# Side-chain swaps in an antibody Fv against a bacterial DUF1878 protein

The target was a bacterial protein of the DUF1878 family, or possibly one domain of it. The site was a largely helical surface with an adjoining loop, mixing acidic, aromatic and aliphatic side chains.

Target sequence: MGLEQEIKKLKYHQKLMLTMFLNDDPEKFAFYHQIINFDLDEQAEKSILNIISLFNKRLSKNDNFNFEKDYFNSIGLKVIYDYNLNPTIEEYESYLEEIGIPMNSKYLLMAINKQNESDDACQYLLEQYNKK

Starting Fv: VH: QVQLVQSGAEVKKPGASVKVSCKASGYTFTRYQIEWVRQAPRQGLEWMGEIWVKKGVIRLNQKFKDRVTMTRDTSTSTVYMELSSLRSEDTAVYYCARGDHRTIDVYWGQGTLVTVSS VL: DIVMTQTPLSLSVTPGQPASISCRSSQSHLPWLASLYFLWYLHKPGQPPQLLIYEASNRASGVPDRFSGSGSGTDFTLKISRVEAEDVGVYYCMQAYRAPHTFGGGTKVEIK

All the structures and binding effects here came from prediction, and none was tested in a laboratory. HC and LC mark the binder's heavy and light chains, numbered sequentially along each chain. Each step was compared with the reference, the best design up to that point, and swaps were carried forward only where stated.

## 1. HC arginine 102 to leucine and LC tryptophan 32 to lysine

Consider this pair of swaps, which greatly worsened predicted binding. HC Arg102 had hydrogen-bonded to the backbone of target Asn37 and rested against Phe38, while LC Trp32 had lain across target Glu27, Ala30, Met110 and Lys114. The variant could not be placed reliably, and the two effects could not be separated.

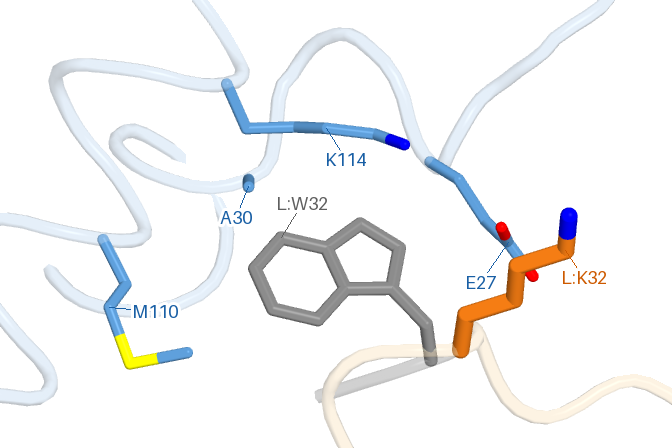
LC tryptophan 32 to lysine, overlaid on the reference pose, with the old side chain gray, the new one orange and target Glu27, Ala30, Met110 and Lys114 blue. The close-ups each come from a single predicted structure, whose polar contacts are dashed; the discussion ignores those that don't recur across predictions.

## 2. LC tryptophan 32 to arginine

The predicted effect of arginine at LC 32, judged against the reference, was a large reduction in binding. Again no dependable pose emerged. Target Ala30 and Met110 probably suited a broad, mostly nonpolar ring, which neither arginine nor lysine could supply, and both would bring positive charge near target Lys114.

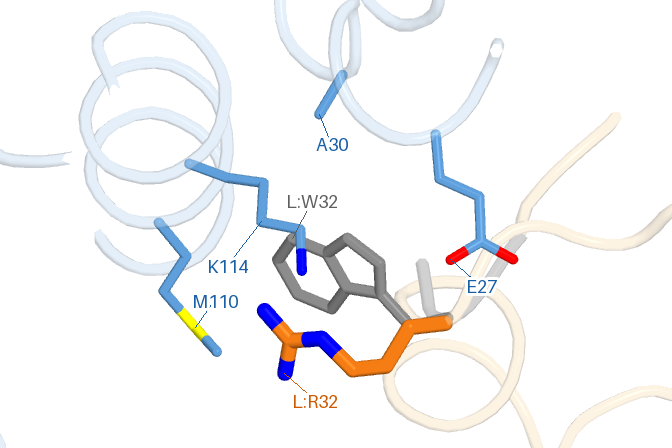
LC tryptophan 32 to arginine, overlaid on the reference pose beside target Glu27, Ala30, Met110 and Lys114.

## 3. HC threonine 103 to isoleucine and LC tyrosine 37 to lysine

The takeaway for these two swaps was that modelled binding deteriorated sharply. HC Thr103 had made no consistent contact, whereas LC Tyr37 had sat against target Phe38 and Tyr107. Breaking that aromatic cluster was a plausible cause, but the new pose was uncertain and neither swap was tried alone.

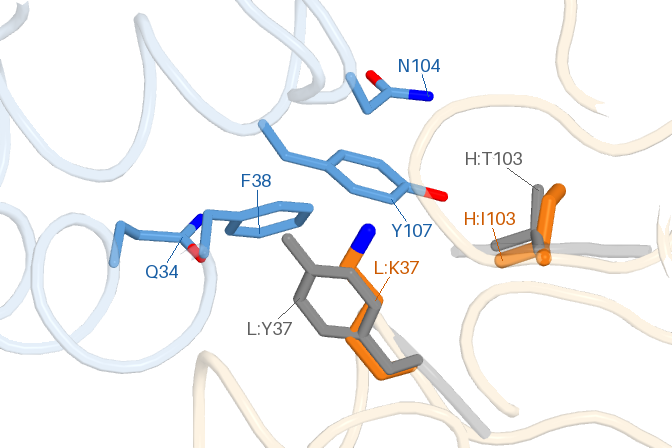
LC tyrosine 37 to lysine and HC threonine 103 to isoleucine, overlaid on the reference pose with target Gln34, Phe38, Asn104 and Tyr107.

## 4. HC histidine 101 to proline

With proline at HC 101, predicted binding was greatly enhanced, and this variant became the reference. The histidine had lain along target Pro102, Met103 and Asn104, hydrogen-bonding to the Met103 backbone. Proline only grazed target Glu93, Asn104, Ser105, Lys106 and Tyr129.

The gains appeared elsewhere: HC Trp52 met target Met103, HC Val57 met target Pro102, and HC Arg59 reached target Phe38, which HC Arg102 left. Proline restricts the backbone, so it may have held CDR-H3 in a shape that let CDR-H2 settle against the target.

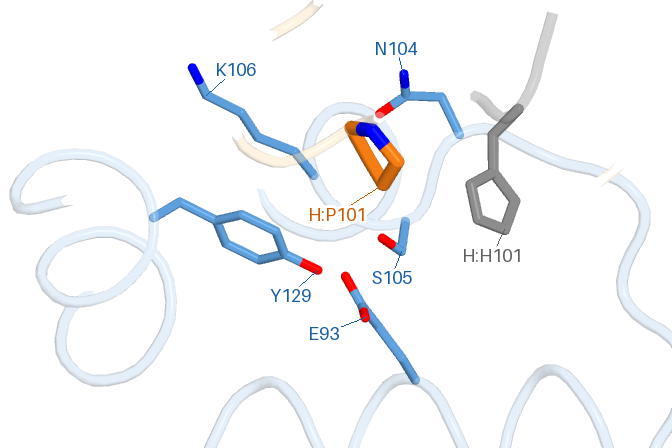
HC histidine 101 to proline, with the old binder overlaid on the new pose near target Glu93, Asn104, Ser105, Lys106 and Tyr129.

## 5. HC valine 57 to isoleucine

Consider isoleucine at HC 57, which left predicted binding about the same and was not kept. Valine had touched target Pro102, and the longer side chain also reached Gly100. That extra packing was apparently too modest to matter alone.

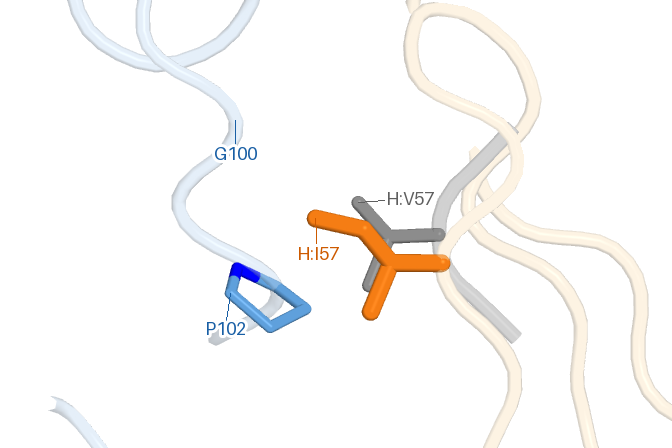
HC valine 57 to isoleucine beside target Gly100 and Pro102.

## 6. LC histidine 29 to proline

The computed effect of proline at LC 29 was neutral, so the reference stood. Neither residue engaged the target consistently. Neighbouring LC Leu30 lost its contact with target Leu22, at no evident cost.

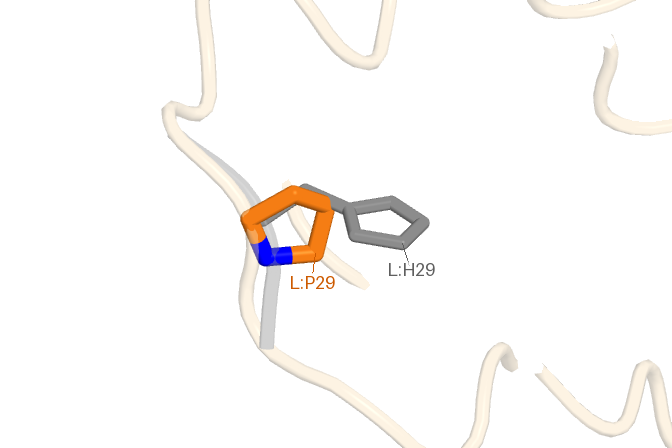
LC histidine 29 to proline, with no target residue near enough to draw.

## 7. HC arginine 31 to serine and LC leucine 33 to glutamine

For this pair, the takeaway was that predicted binding deteriorated. HC Arg31 had leaned on target Glu93 and Glu97, forming a salt bridge with the latter, while serine offered only a hydrogen bond to Glu97. LC Leu33 had covered target His33 and Gln34, but glutamine lay against Ala30 and hydrogen-bonded to its backbone.

The pose shifted as well. Among other changes, HC Arg59 gained a hydrogen bond to the target Asn37 backbone, while HC Trp52 lost target Met103 and HC Val57 lost target Pro102. Either swap could have been responsible.

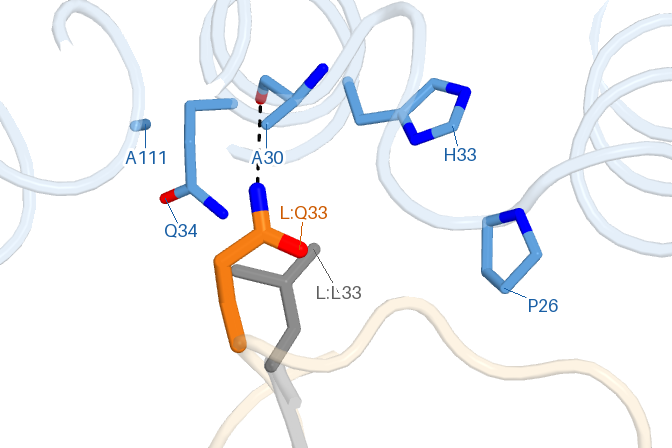
LC leucine 33 to glutamine among target Pro26, Ala30, His33, Gln34 and Ala111.

## 8. HC arginine 59 to leucine

With leucine at HC 59, expected binding was greatly reduced. Arginine had stretched across target Phe38 and Pro102, whereas leucine made no lasting contact, and HC Arg102 also slipped off target Ile89. Although its nonpolar chemistry suited these partners, leucine probably lacked the reach.

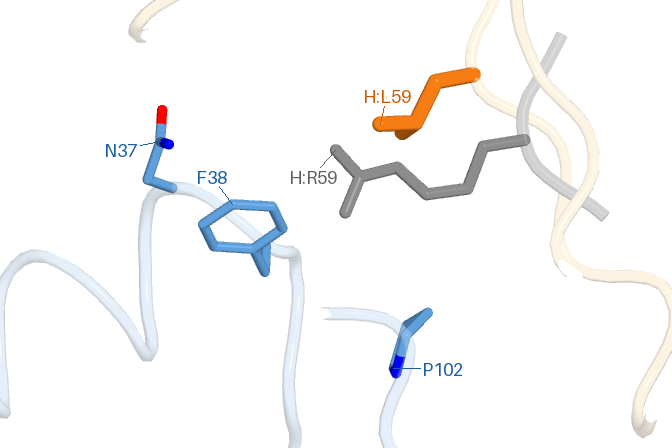
HC arginine 59 to leucine near target Asn37, Phe38 and Pro102.

## 9. HC arginine 102 to serine and LC tyrosine 37 to lysine

Consider these swaps together, which made modelled binding far worse. In the reference, HC Arg102 now formed salt bridges with target Glu90 and Glu93 and lay against Ile89 and Tyr129, despite the like charge of nearby Lys132. LC Tyr37 hydrogen-bonded to target Gln34 and nestled against Phe38 and Tyr107.

The variant gave no trustworthy pose. Serine lacks the charge and length of arginine, and lysine lacks the ring of tyrosine, so both losses may have counted.

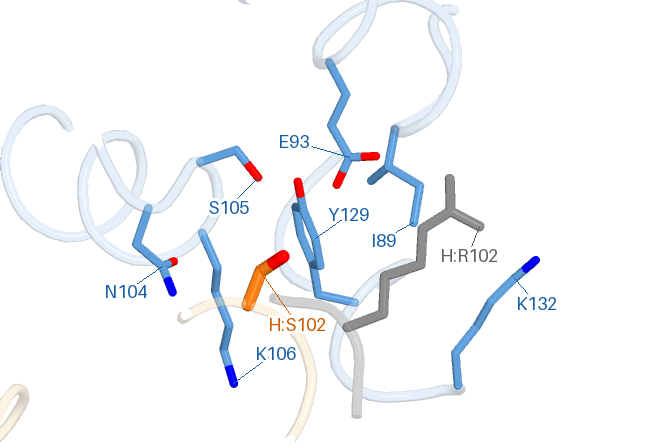
HC arginine 102 to serine, overlaid on the reference pose near target residues including Ile89, Glu93, Tyr129 and Lys132.

## 10. HC proline 101 to alanine

The effect of alanine at HC 101 was a large reduction in predicted binding. Proline had only brushed the target, yet without it the Fv had no well-defined placement. Since both histidine and the much smaller alanine fared far worse, backbone restraint seemed a likelier explanation than size.

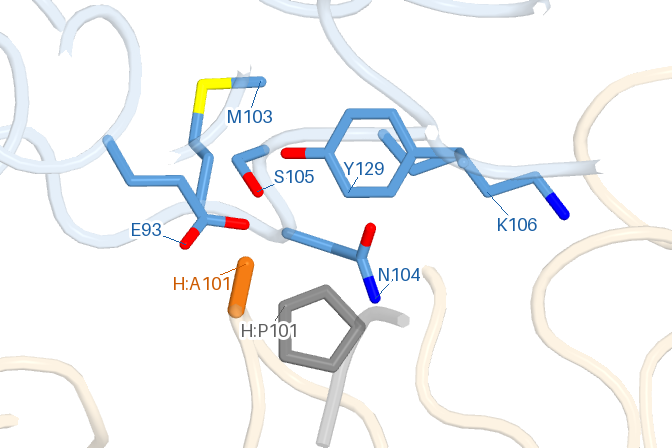
HC proline 101 to alanine, overlaid on the reference pose near target Glu93, Met103 through Lys106, and Tyr129.

## 11. HC valine 57 to isoleucine and LC arginine 98 to glutamine

The takeaway for this combination was that predicted binding improved, and both swaps entered the reference. HC Ile57 again added target Gly100 to its Pro102 contact. LC Arg98 had hydrogen-bonded to target Asn37, which glutamine scarcely reached.

Isoleucine alone had been neutral in step 5, which pointed to the glutamine or to the pairing. The contacts did not explain why.

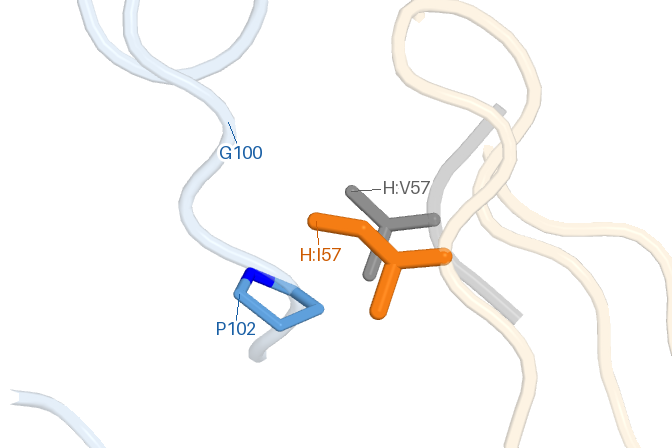
HC valine 57 to isoleucine with target Gly100 and Pro102.

## 12. HC tryptophan 52 to phenylalanine

With phenylalanine at HC 52, computed binding was reduced. Tryptophan had spanned target Pro102 and Met103, but the smaller ring kept only Pro102, and HC Arg31 lost its packing against target Glu93. Covering this target loop seemed to take the full indole.

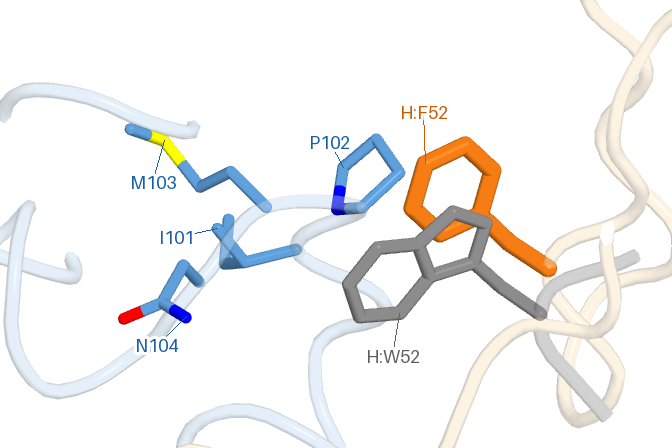
HC tryptophan 52 to phenylalanine beside target Ile101, Pro102, Met103 and Asn104.

## 13. HC isoleucine 104 to glycine

Consider glycine at HC 104, which sharply worsened predicted binding. Isoleucine had rested against target Lys132, and glycine held no contact. Farther away, HC Lys55 lost its hydrogen bond to the target Glu98 backbone, and HC Ile57 came off target Gly100 and Pro102. A more flexible CDR-H3 may have unsettled the seating of the heavy chain.

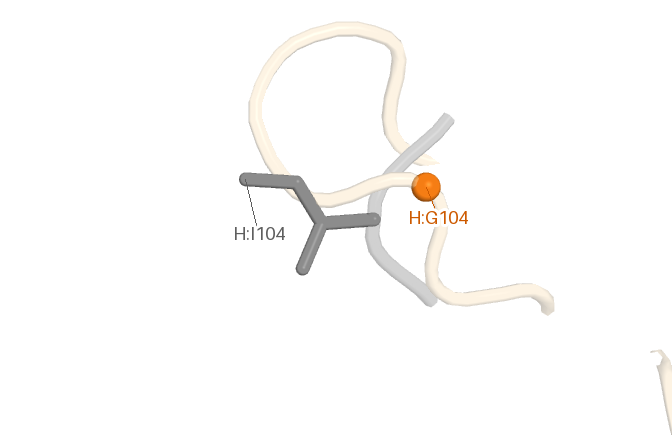
HC isoleucine 104 to glycine, with the old binder overlaid on the new pose and no target residue within drawing range.

## 14. HC aspartate 100 to glycine

Judged against the reference, the modelled effect of glycine at HC 100 was a large reduction in binding. Aspartate had only skimmed target Asn104, and glycine had no regular partner. However, HC Arg102 lost target Ile89 and its salt bridge to Glu90, and HC Arg31 lost target Glu93. A new contact between LC Pro31 and target Pro26 did not compensate. The aspartate probably helped shape the loop presenting HC Arg102.

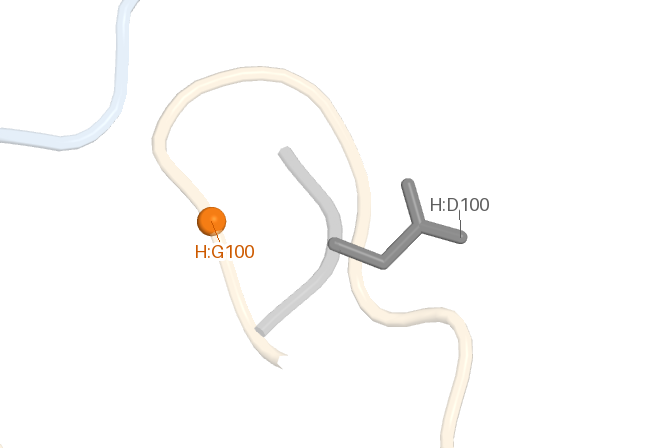
HC aspartate 100 to glycine, with the old binder overlaid on the new pose and no target residue close enough to show.

## 15. HC valine 53 to proline

The takeaway for proline at HC 53 was that predicted binding improved, and the swap was kept. Neither residue made steady contact with the target, although LC Tyr97 gained a hydrogen bond to the target His33 backbone. Proline may have stiffened CDR-H2 beside HC Trp52, but the local contacts offered no explanation.

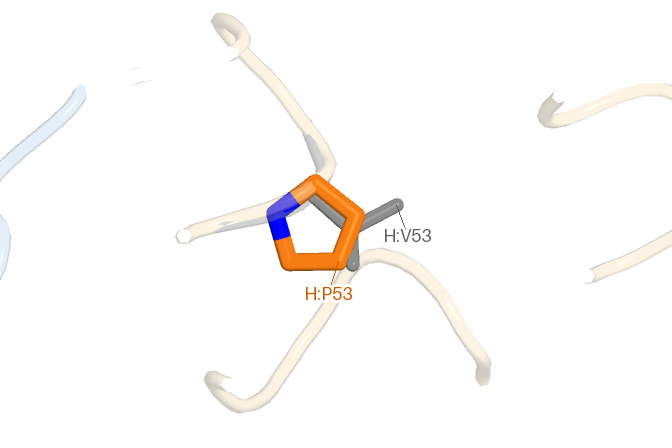
HC valine 53 to proline, with no target residue near enough to draw.

## 16. HC tryptophan 52 to phenylalanine

With phenylalanine at HC 52, now next to HC Pro53, predicted binding was greatly reduced. The ring again kept target Pro102 and lost Met103. This time LC Tyr97 also lost its hydrogen bond to target His33 and its packing against Phe38. The penalty exceeded that of step 12, perhaps because a stiffer loop could adjust less.

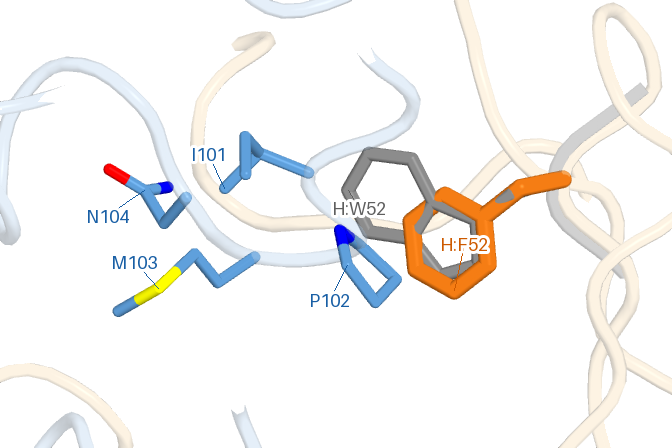
HC tryptophan 52 to phenylalanine with target Ile101, Pro102, Met103 and Asn104.

## The best design and what the predictions favored

The design from step 15 ranked highest, with predicted binding far better than the start and a confidently modelled interface. It carried HC Pro53, HC Ile57, HC Pro101 and LC Gln98.

Final Fv: VH: QVQLVQSGAEVKKPGASVKVSCKASGYTFTRYQIEWVRQAPRQGLEWMGEIWPKKGIIRLNQKFKDRVTMTRDTSTSTVYMELSSLRSEDTAVYYCARGDPRTIDVYWGQGTLVTVSS VL: DIVMTQTPLSLSVTPGQPASISCRSSQSHLPWLASLYFLWYLHKPGQPPQLLIYEASNRASGVPDRFSGSGSGTDFTLKISRVEAEDVGVYYCMQAYQAPHTFGGGTKVEIK

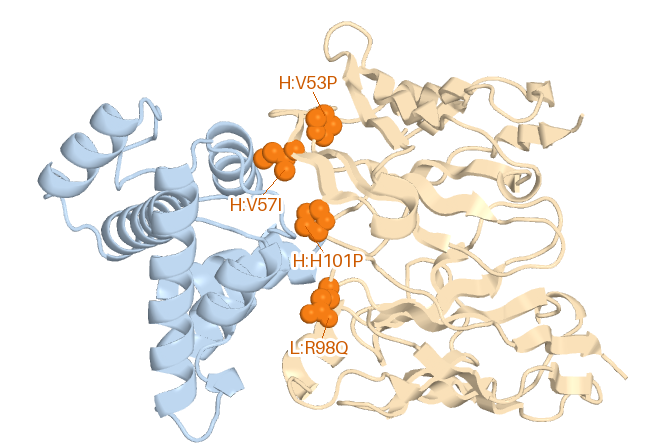
The final complex, with the target pale blue, the binder pale orange and side chains that differ from the start as orange spheres.

On the heavy chain, the predictions favored long, positive side chains facing the target's acidic patch: HC Arg31 at Glu97, HC Lys54 at Glu98, and HC Arg102 at Glu90 and Glu93, although none was varied alone. The target loop around Pro102 suited a large aromatic at HC 52, a branched aliphatic at HC 57 and the reach of arginine at HC 59.

On the light chain, they favored tryptophan at LC 32 over target Ala30 and Met110. LC Leu33, Leu36, Tyr37 and Tyr97 supplied nonpolar and aromatic cover around target His33, Phe38 and Tyr107, while LC Glu55 paired with target Lys106.

Residues with little direct contact mattered too, with proline preferred at HC 101 and HC 53, probably for loop shape. The predictions argued against glycine at HC 100 or HC 104, a smaller ring at HC 52, a shorter side chain at HC 59, and positive charge in place of LC Trp32 or, less certainly, LC Tyr37.